Mutating a nanobody against the kinase BtrW

The target is the serine/threonine-protein kinase BtrW from Polaromonas vacuolata.

Target sequence: MAAKQKSLFAYQLLSQLVNIDALRSAFSHWCESVAIPGNVIADLVLVLDELVTNIVEHAYQGNANGCIELIARVEHCCVILTLRDYAFAFNPCEVAAANIEESVETRSIGGLGLYFVREKTNSMSYQRVSVGEHQANQLEIRKCWAADAPLTA

Starting nanobody, numbered sequentially along the chain: EVQLLESGGGLVQAGDSLRLSCAASGRTVGIVLVGWFRQAPGKEREFVAAINLIEDTTYYADSVKGRFTISRDNAKNTVYLQMNSLKPEDTAIYYCAAAKVFVEDNPGLPSGYDYWGQGTQVTVSS

Folding the sequences together gives this model.
Amino acid sequence: MAAKQKSLFAYQLLSQLVNIDALRSAFSHWCESVAIPGNVIADLVLVLDELVTNIVEHAYQGNANGCIELIARVEHCCVILTLRDYAFAFNPCEVAAANIEESVETRSIGGLGLYFVREKTNSMSYQRVSVGEHQANQLEIRKCWAADAPLTA
Amino acid sequence: EVQLLESGGGLVQAGDSLRLSCAASGRTVGIVLVGWFRQAPGKEREFVAAINLIEDTTYYADSVKGRFTISRDNAKNTVYLQMNSLKPEDTAIYYCAAAKVFVEDNPGLPSGYDYWGQGTQVTVSS
Repeated sequence: MAAKQKSLFAYQLLSQLVNIDALRSAFSHWCESVAIPGNVIADLVLVLDELVTNIVEHAYQGNANGCIELIARVEHCCVILTLRDYAFAFNPCEVAAANIEESVETRSIGGLGLYFVREKTNSMSYQRVSVGEHQANQLEIRKCWAADAPLTA
Repeated sequence: EVQLLESGGGLVQAGDSLRLSCAASGRTVGIVLVGWFRQAPGKEREFVAAINLIEDTTYYADSVKGRFTISRDNAKNTVYLQMNSLKPEDTAIYYCAAAKVFVEDNPGLPSGYDYWGQGTQVTVSS
């Protein structure tokens, strides 16, 4: 077994905001167990909070029984998060563009979180994928750090 | 609470095939890993196969690679173990196990599973 393939985290939750606390706790614990730097953990927790909230509010829109799946992997000095839901097609990367028809003061309410996600991550991409007989929204993000970077609390 | 029920065991001849089922019931939301373990009389429980339900990634013990296949049916909350080319050394009680958090790269550790079935007997005669 190669050391680079040891660090996998898998979690599933229903589309209810109350379930985010348990996900956050399990994810943070895993991050610490695989020695992800504290500043990276803090950024990833904020990213995860924002992305899951977007899925619950914009993809599932009140359906409290929708499935949300998270896979996280460590590759060298990067964490790759894959977030999947089974709602109708919804690309969160395009929400900010859809809000441009509103006034400047109001148009970014739904899009502010995605600016923070892009600011805190190295990449973010969306795909509509087939999973068995179902169609799913899949969002993948990558966050990397330097191997000798100082730890920040 | 999660309940796991194995079925499909029995007595077969060497070279035969058998398909085990593990049906999950109760509070099954959040199960992300299902595995099969087996225990022969007088031996320790050993890993057979596992499946990560989010990625459909499968894992096999070396002793069963190429002969056994793990798969799932999402519609029925059921995981299957197809056992082909059975040998007398495959004789054991087979246990289904499940976990709601998969944080190990080695699904062969019993400590990584939260729920266990009662087992089903597989006997392979020569």

All structures and effects on binding described here are computed predictions, not measurements.

The first design carries Ile54Gln in the nanobody's CDR2. Ile54 rests against target Glu69 and Ile71, and its backbone hydrogen bonds to target Arg84. The mutation is predicted to weaken binding, so the starting nanobody remains the parent sequence. The variant cannot be placed reliably on the target, but a polar amide may be a poor substitute for a hydrocarbon beside Ile71.

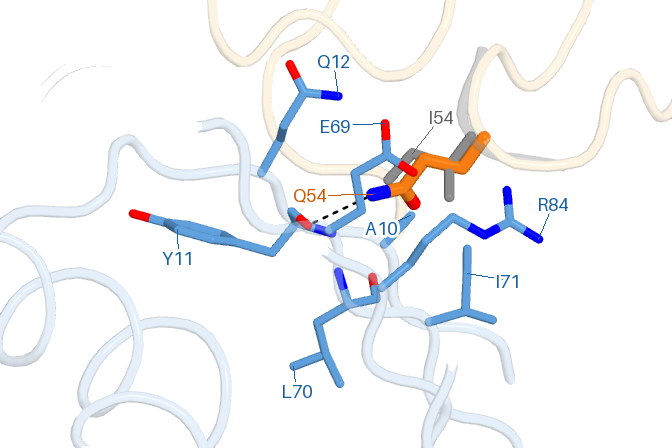
Ile54Gln near target Glu69, Ile71 and Arg84, with the old side chain in gray, the new one in orange and target residues in blue. Only one of the repeated predictions is pictured each time, with dashes for its possible hydrogen bonds; the description keeps to bonds found in a majority of the models.

Val32Tyr changes a CDR1 residue that touches target Ala10 and Tyr11. It is predicted to be harmful and is dropped. No dependable binding geometry emerges, though the ring is plausibly too large for the space that valine occupies.

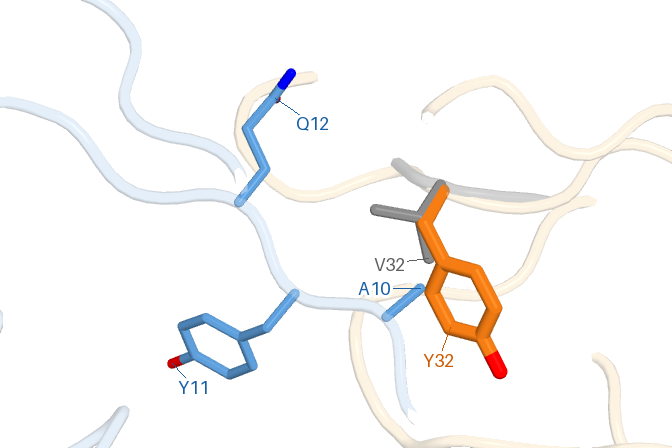
Val32Tyr, laid onto the parent's pose, beside target Ala10, Tyr11 and Gln12.

Also in CDR1, Val29Phe replaces a valine that contacts target Leu14. This mutation is predicted to strengthen binding, and the design becomes the parent sequence. Phe29 keeps the Leu14 contact and reaches target Gln12, Leu13 and Cys67 as well. The ring probably covers a largely nonpolar patch that valine is too short to span.

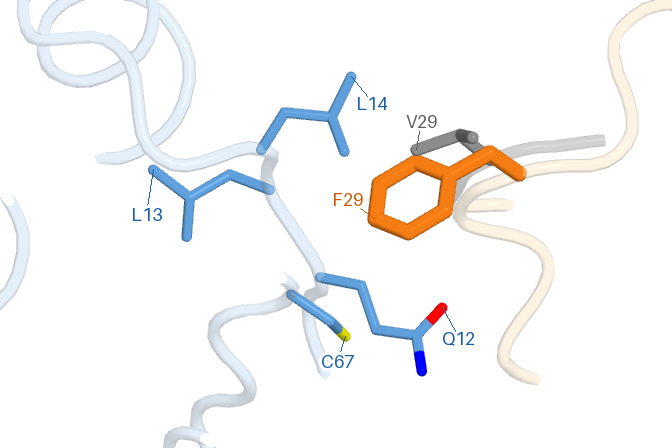
Val29Phe with target Gln12, Leu13, Leu14 and Cys67.

Ile54Tyr puts a ring in place of the isoleucine, which in this parent lies against target Gln12, Glu69 and Ile71. Binding is predicted to weaken greatly, and Ile54 stays. The model gives no trustworthy contacts for the tyrosine; one possibility is that the site cannot accommodate its bulk.

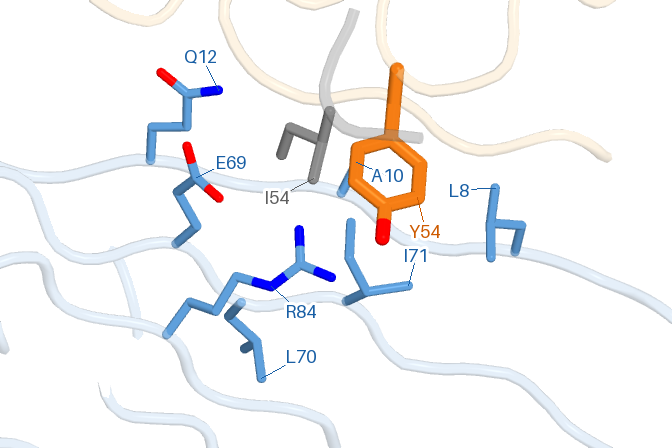
Ile54Tyr among target residues including Gln12, Glu69 and Ile71.

The next design combines Ile31Gln in CDR1 with Val103Arg in CDR3. Ile31 only grazes target Gln12, whereas Val103 sits against target Phe9 and Trp30. The pair is predicted to be very harmful, and neither mutation is kept. The bound arrangement is uncertain. A charge pressed against two aromatic residues is a likely cause, but this design does not separate the two mutations.

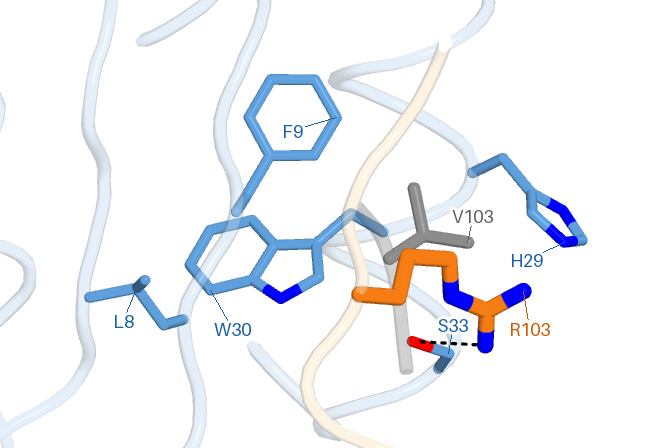
Val103Arg with target Leu8, Phe9, His29, Trp30 and Ser33.

In CDR2, Glu55Leu replaces a glutamate that touches target Ile71 and forms a salt bridge with target Arg73. The change is predicted to be helpful and enters the parent sequence. Leu55 gives up the salt bridge but contacts both Leu8 and Ile71 of the target, while nanobody Val32 eases away from target Ala10. Burying nonpolar surface here is probably worth more than an ion pair that must compete with water.

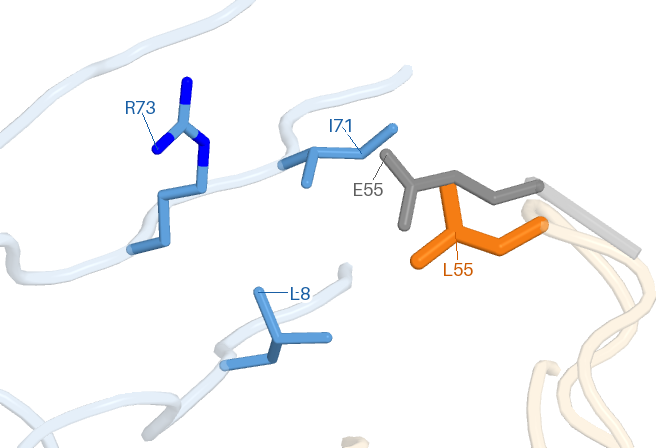
Glu55Leu beside target Leu8, Ile71 and Arg73.

Asp105Glu adds a methylene group to a CDR3 side chain that, in the current parent, just brushes target Ser7. It is predicted to strengthen binding and is carried forward. Glu105 makes the same faint contact. Elsewhere, nanobody Val101 gains contact with target Ala26, and nanobody Val32 loses its packing against target Tyr11. The local contacts do not explain the gain, which may reflect a small shift in how the loops sit.

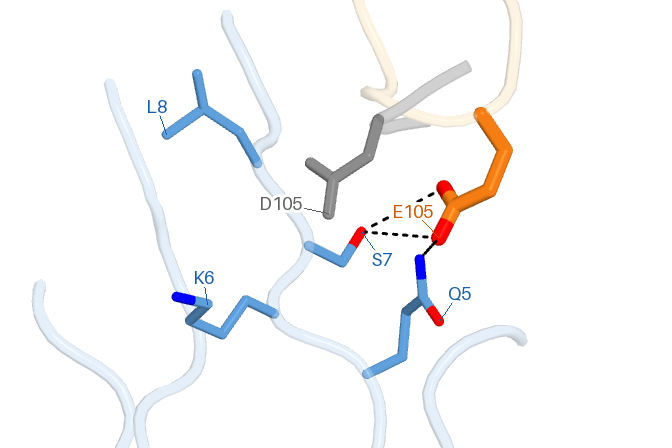
Asp105Glu with target Gln5, Lys6, Ser7 and Leu8.

Glu105Gln keeps the length of this side chain, still at the edge of target Ser7, and removes its charge. Predicted binding weakens, so the parent retains glutamate. The loss comes even though Gln105 hydrogen bonds to Ser7 and nanobody Ile54 gains contact with target Gln12. Taken together, aspartate, glutamate and glutamine suggest that both reach and negative charge matter here, perhaps because target Lys6 is nearby, although no salt bridge is seen.

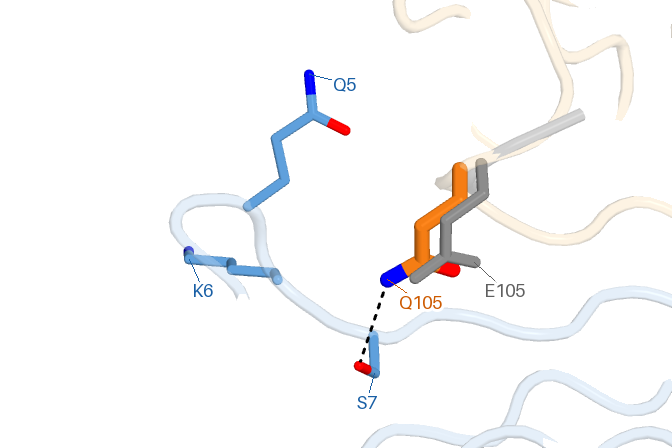
Glu105Gln near target Gln5, Lys6 and Ser7.

Pro107Leu and Leu109Ile are made together, at CDR3 positions that have no lasting contact with the target. The combination is predicted to be helpful, and both mutations join the parent sequence. Neither new side chain engages the target steadily. However, nanobody Gly30 recovers a backbone hydrogen bond to target Gln12 that the starting design has, and nanobody Ile54 regains contact with target Glu69. The effect is presumably indirect, through loop shape or flexibility, and cannot be assigned to either mutation alone.

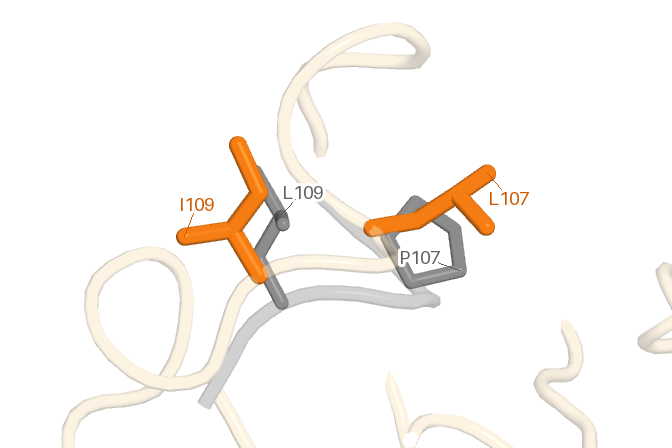
Pro107Leu and Leu109Ile, with no target residue close enough to be drawn.

Ile54Arg introduces a positive charge where isoleucine meets target Glu69 and Ile71. The mutation is predicted to weaken binding and is set aside. Arg54 does form a salt bridge with Glu69, and it touches target Gln12 and Ile71, but the hydrogen bond from nanobody Gly30 to Gln12 disappears. The ion pair apparently does not make up for losing that bond and the compact fit of isoleucine.

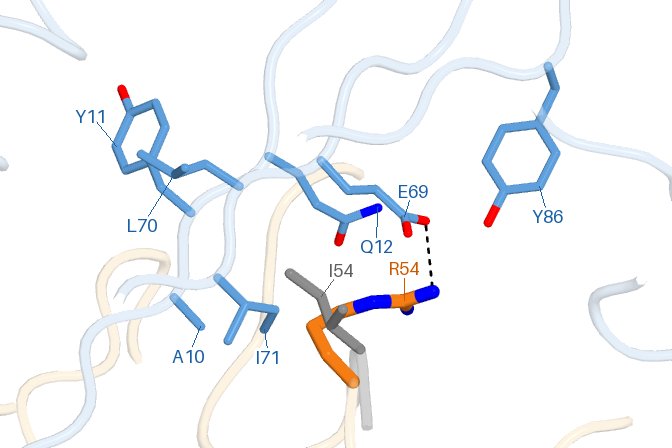
Ile54Arg and nearby target residues, including Gln12, Glu69 and Ile71.

Val32Leu enlarges a side chain that by now only skims target Ala10, Tyr11 and Gln12. The predicted effect is harmful, and valine remains. Leu32 presses against all three residues and nanobody Ile54 reaches Gln12, yet the nanobody's Gly30 hydrogen bond is lost. The added bulk may hold the CDR1 backbone away from the target strand.

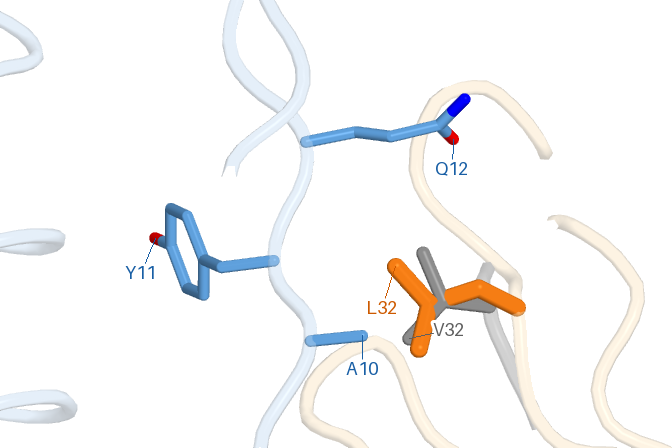
Val32Leu with target Ala10, Tyr11 and Gln12.

Leu55Tyr exchanges the leucine lying against target Leu8 and Ile71 for an aromatic residue. This design is predicted to bind more weakly, leaving the parent sequence unchanged. Tyr55 keeps Ile71 but loses Leu8. Nanobody Val32 and Ile54 settle against target Gln12, and nanobody Glu105 against target Ser7, while the Gly30 hydrogen bond breaks. A branched aliphatic side chain seems to match Leu8 and Ile71 better than a flat ring does.

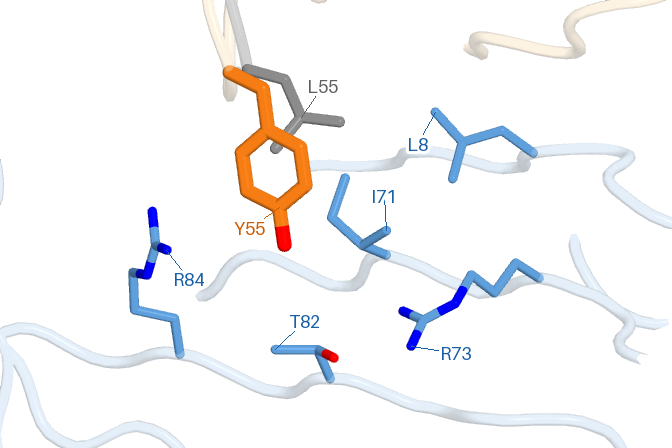
Leu55Tyr with target Leu8, Ile71, Arg73, Thr82 and Arg84.

Another design pairs Ile54Asp with Val103Tyr. In the parent, Ile54 contacts target Glu69 and Ile71, and Val103 contacts target Trp30. Together the mutations are predicted to weaken binding, and both are discarded. Asp54 hydrogen bonds to target Gln12, but it loses Ile71 and brings a negative charge close to Glu69. Tyr103 touches target Phe9, His29 and Trp30 and hydrogen bonds to the backbone of target Ala26. Other hydrogen bonds rearrange: nanobody Glu104 gains one to the backbone of target Ser7, nanobody Glu105 trades Ser7 for target Ser33, and the Gly30 bond is lost. Repulsion at position 54 may outweigh whatever the tyrosine offers, but the effect of Tyr103 alone is unknown.

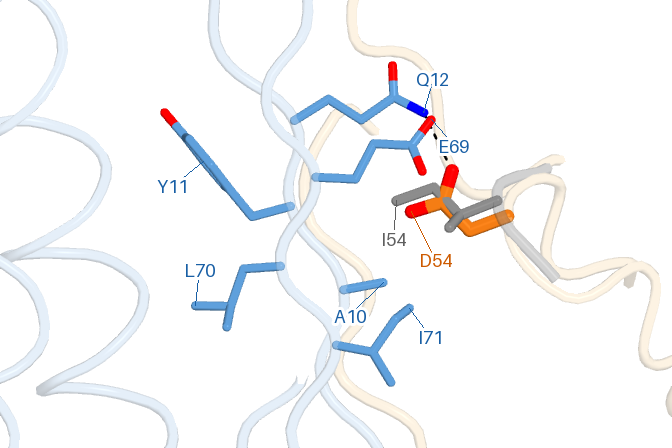
Ile54Asp near target residues including Gln12, Glu69 and Ile71.

Ile31Asn places a small polar residue where isoleucine makes only glancing contact with target Gln12. It is predicted to be harmless but brings no clear gain, so the parent keeps Ile31. Asn31 is just as loosely associated with Gln12, which suggests that this side chain contributes little. Such tolerance also points toward Val103Arg as the trouble in the earlier design with Ile31Gln, without proving it.

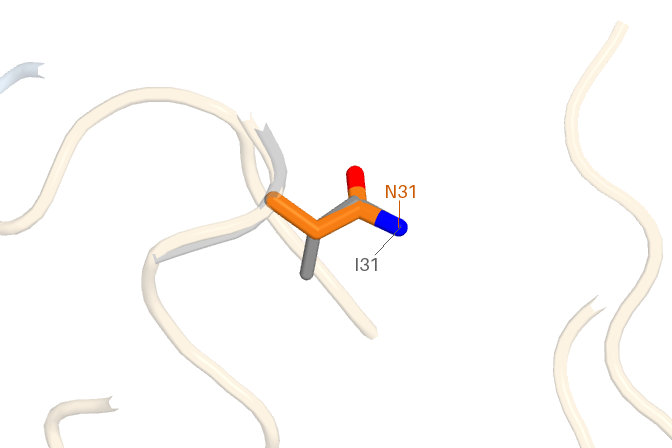
Ile31Asn, with no target residue near enough to appear.

Val32Asn substitutes an amide for the valine that lightly touches target Ala10, Tyr11 and Gln12. It is predicted to be harmful and is not adopted. Asn32 and nanobody Ile54 both come up against Gln12, while Ile54 loses target Glu69 and nanobody Gly30 loses its hydrogen bond. Considered alongside tyrosine and leucine, asparagine suggests that position 32 needs to be both small and nonpolar.

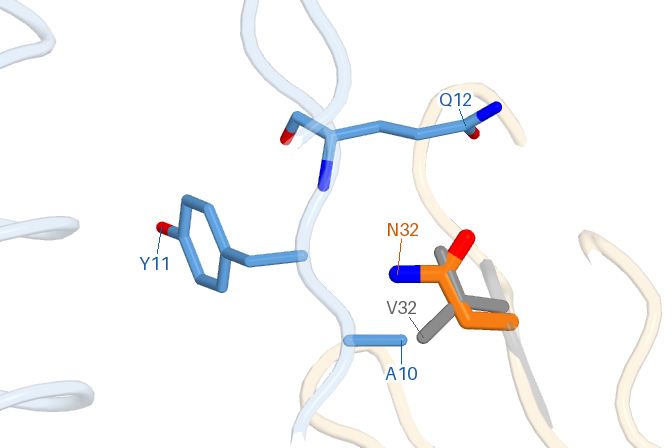
Val32Asn beside target Ala10, Tyr11 and Gln12.

The best design overall carries Val29Phe, Glu55Leu, Asp105Glu, Pro107Leu and Leu109Ile. It is predicted to bind far more strongly than the starting nanobody, and its interface is modelled with confidence.

Final sequence: EVQLLESGGGLVQAGDSLRLSCAASGRTFGIVLVGWFRQAPGKEREFVAAINLILDTTYYADSVKGRFTISRDNAKNTVYLQMNSLKPEDTAIYYCAAAKVFVEENLGIPSGYDYWGQGTQVTVSS

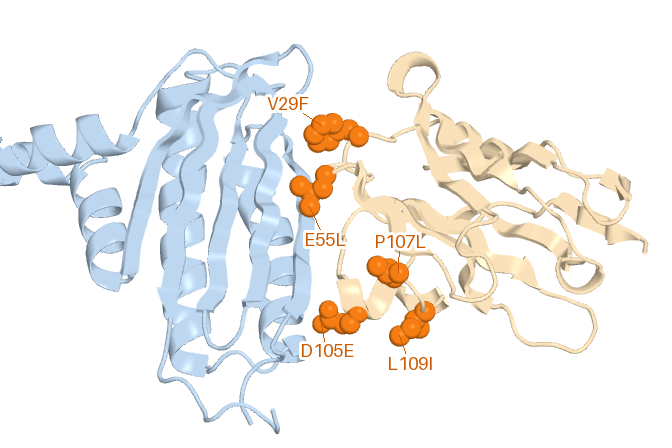
The whole final complex, with the target in pale blue, the nanobody in pale orange and the side chains that differ from the start as orange spheres.

Against BtrW, the predictions favor a binder that pairs its backbone with a target strand and surrounds that pairing with nonpolar side chains. Nanobody Gly30, Phe102 and Glu104 make backbone hydrogen bonds to target Gln12, Ala10 and Leu8, respectively. Around them, the preferred residues are an aromatic ring at 29 for the target patch at Leu13, Leu14 and Cys67, isoleucine at 54 against target Glu69 and Ile71, and leucine at 55 against target Leu8 and Ile71. In CDR3, Val101 covers target Phe9, Tyr11 and Ala26, Val103 meets target Trp30, and glutamate is preferred at 105, where it hydrogen bonds to target Ser7 in the final model. The nanobody's Leu107 and Ile109 are favored as a pair despite making no steady contact.

The predictions argue against polar, charged or aromatic replacements at nanobody position 54, larger or more polar residues than valine at 32, tyrosine at 55, glutamine at 105 and, less certainly, arginine at 103. They also disfavor new side-chain contacts that come at the expense of the backbone hydrogen bond between nanobody Gly30 and target Gln12.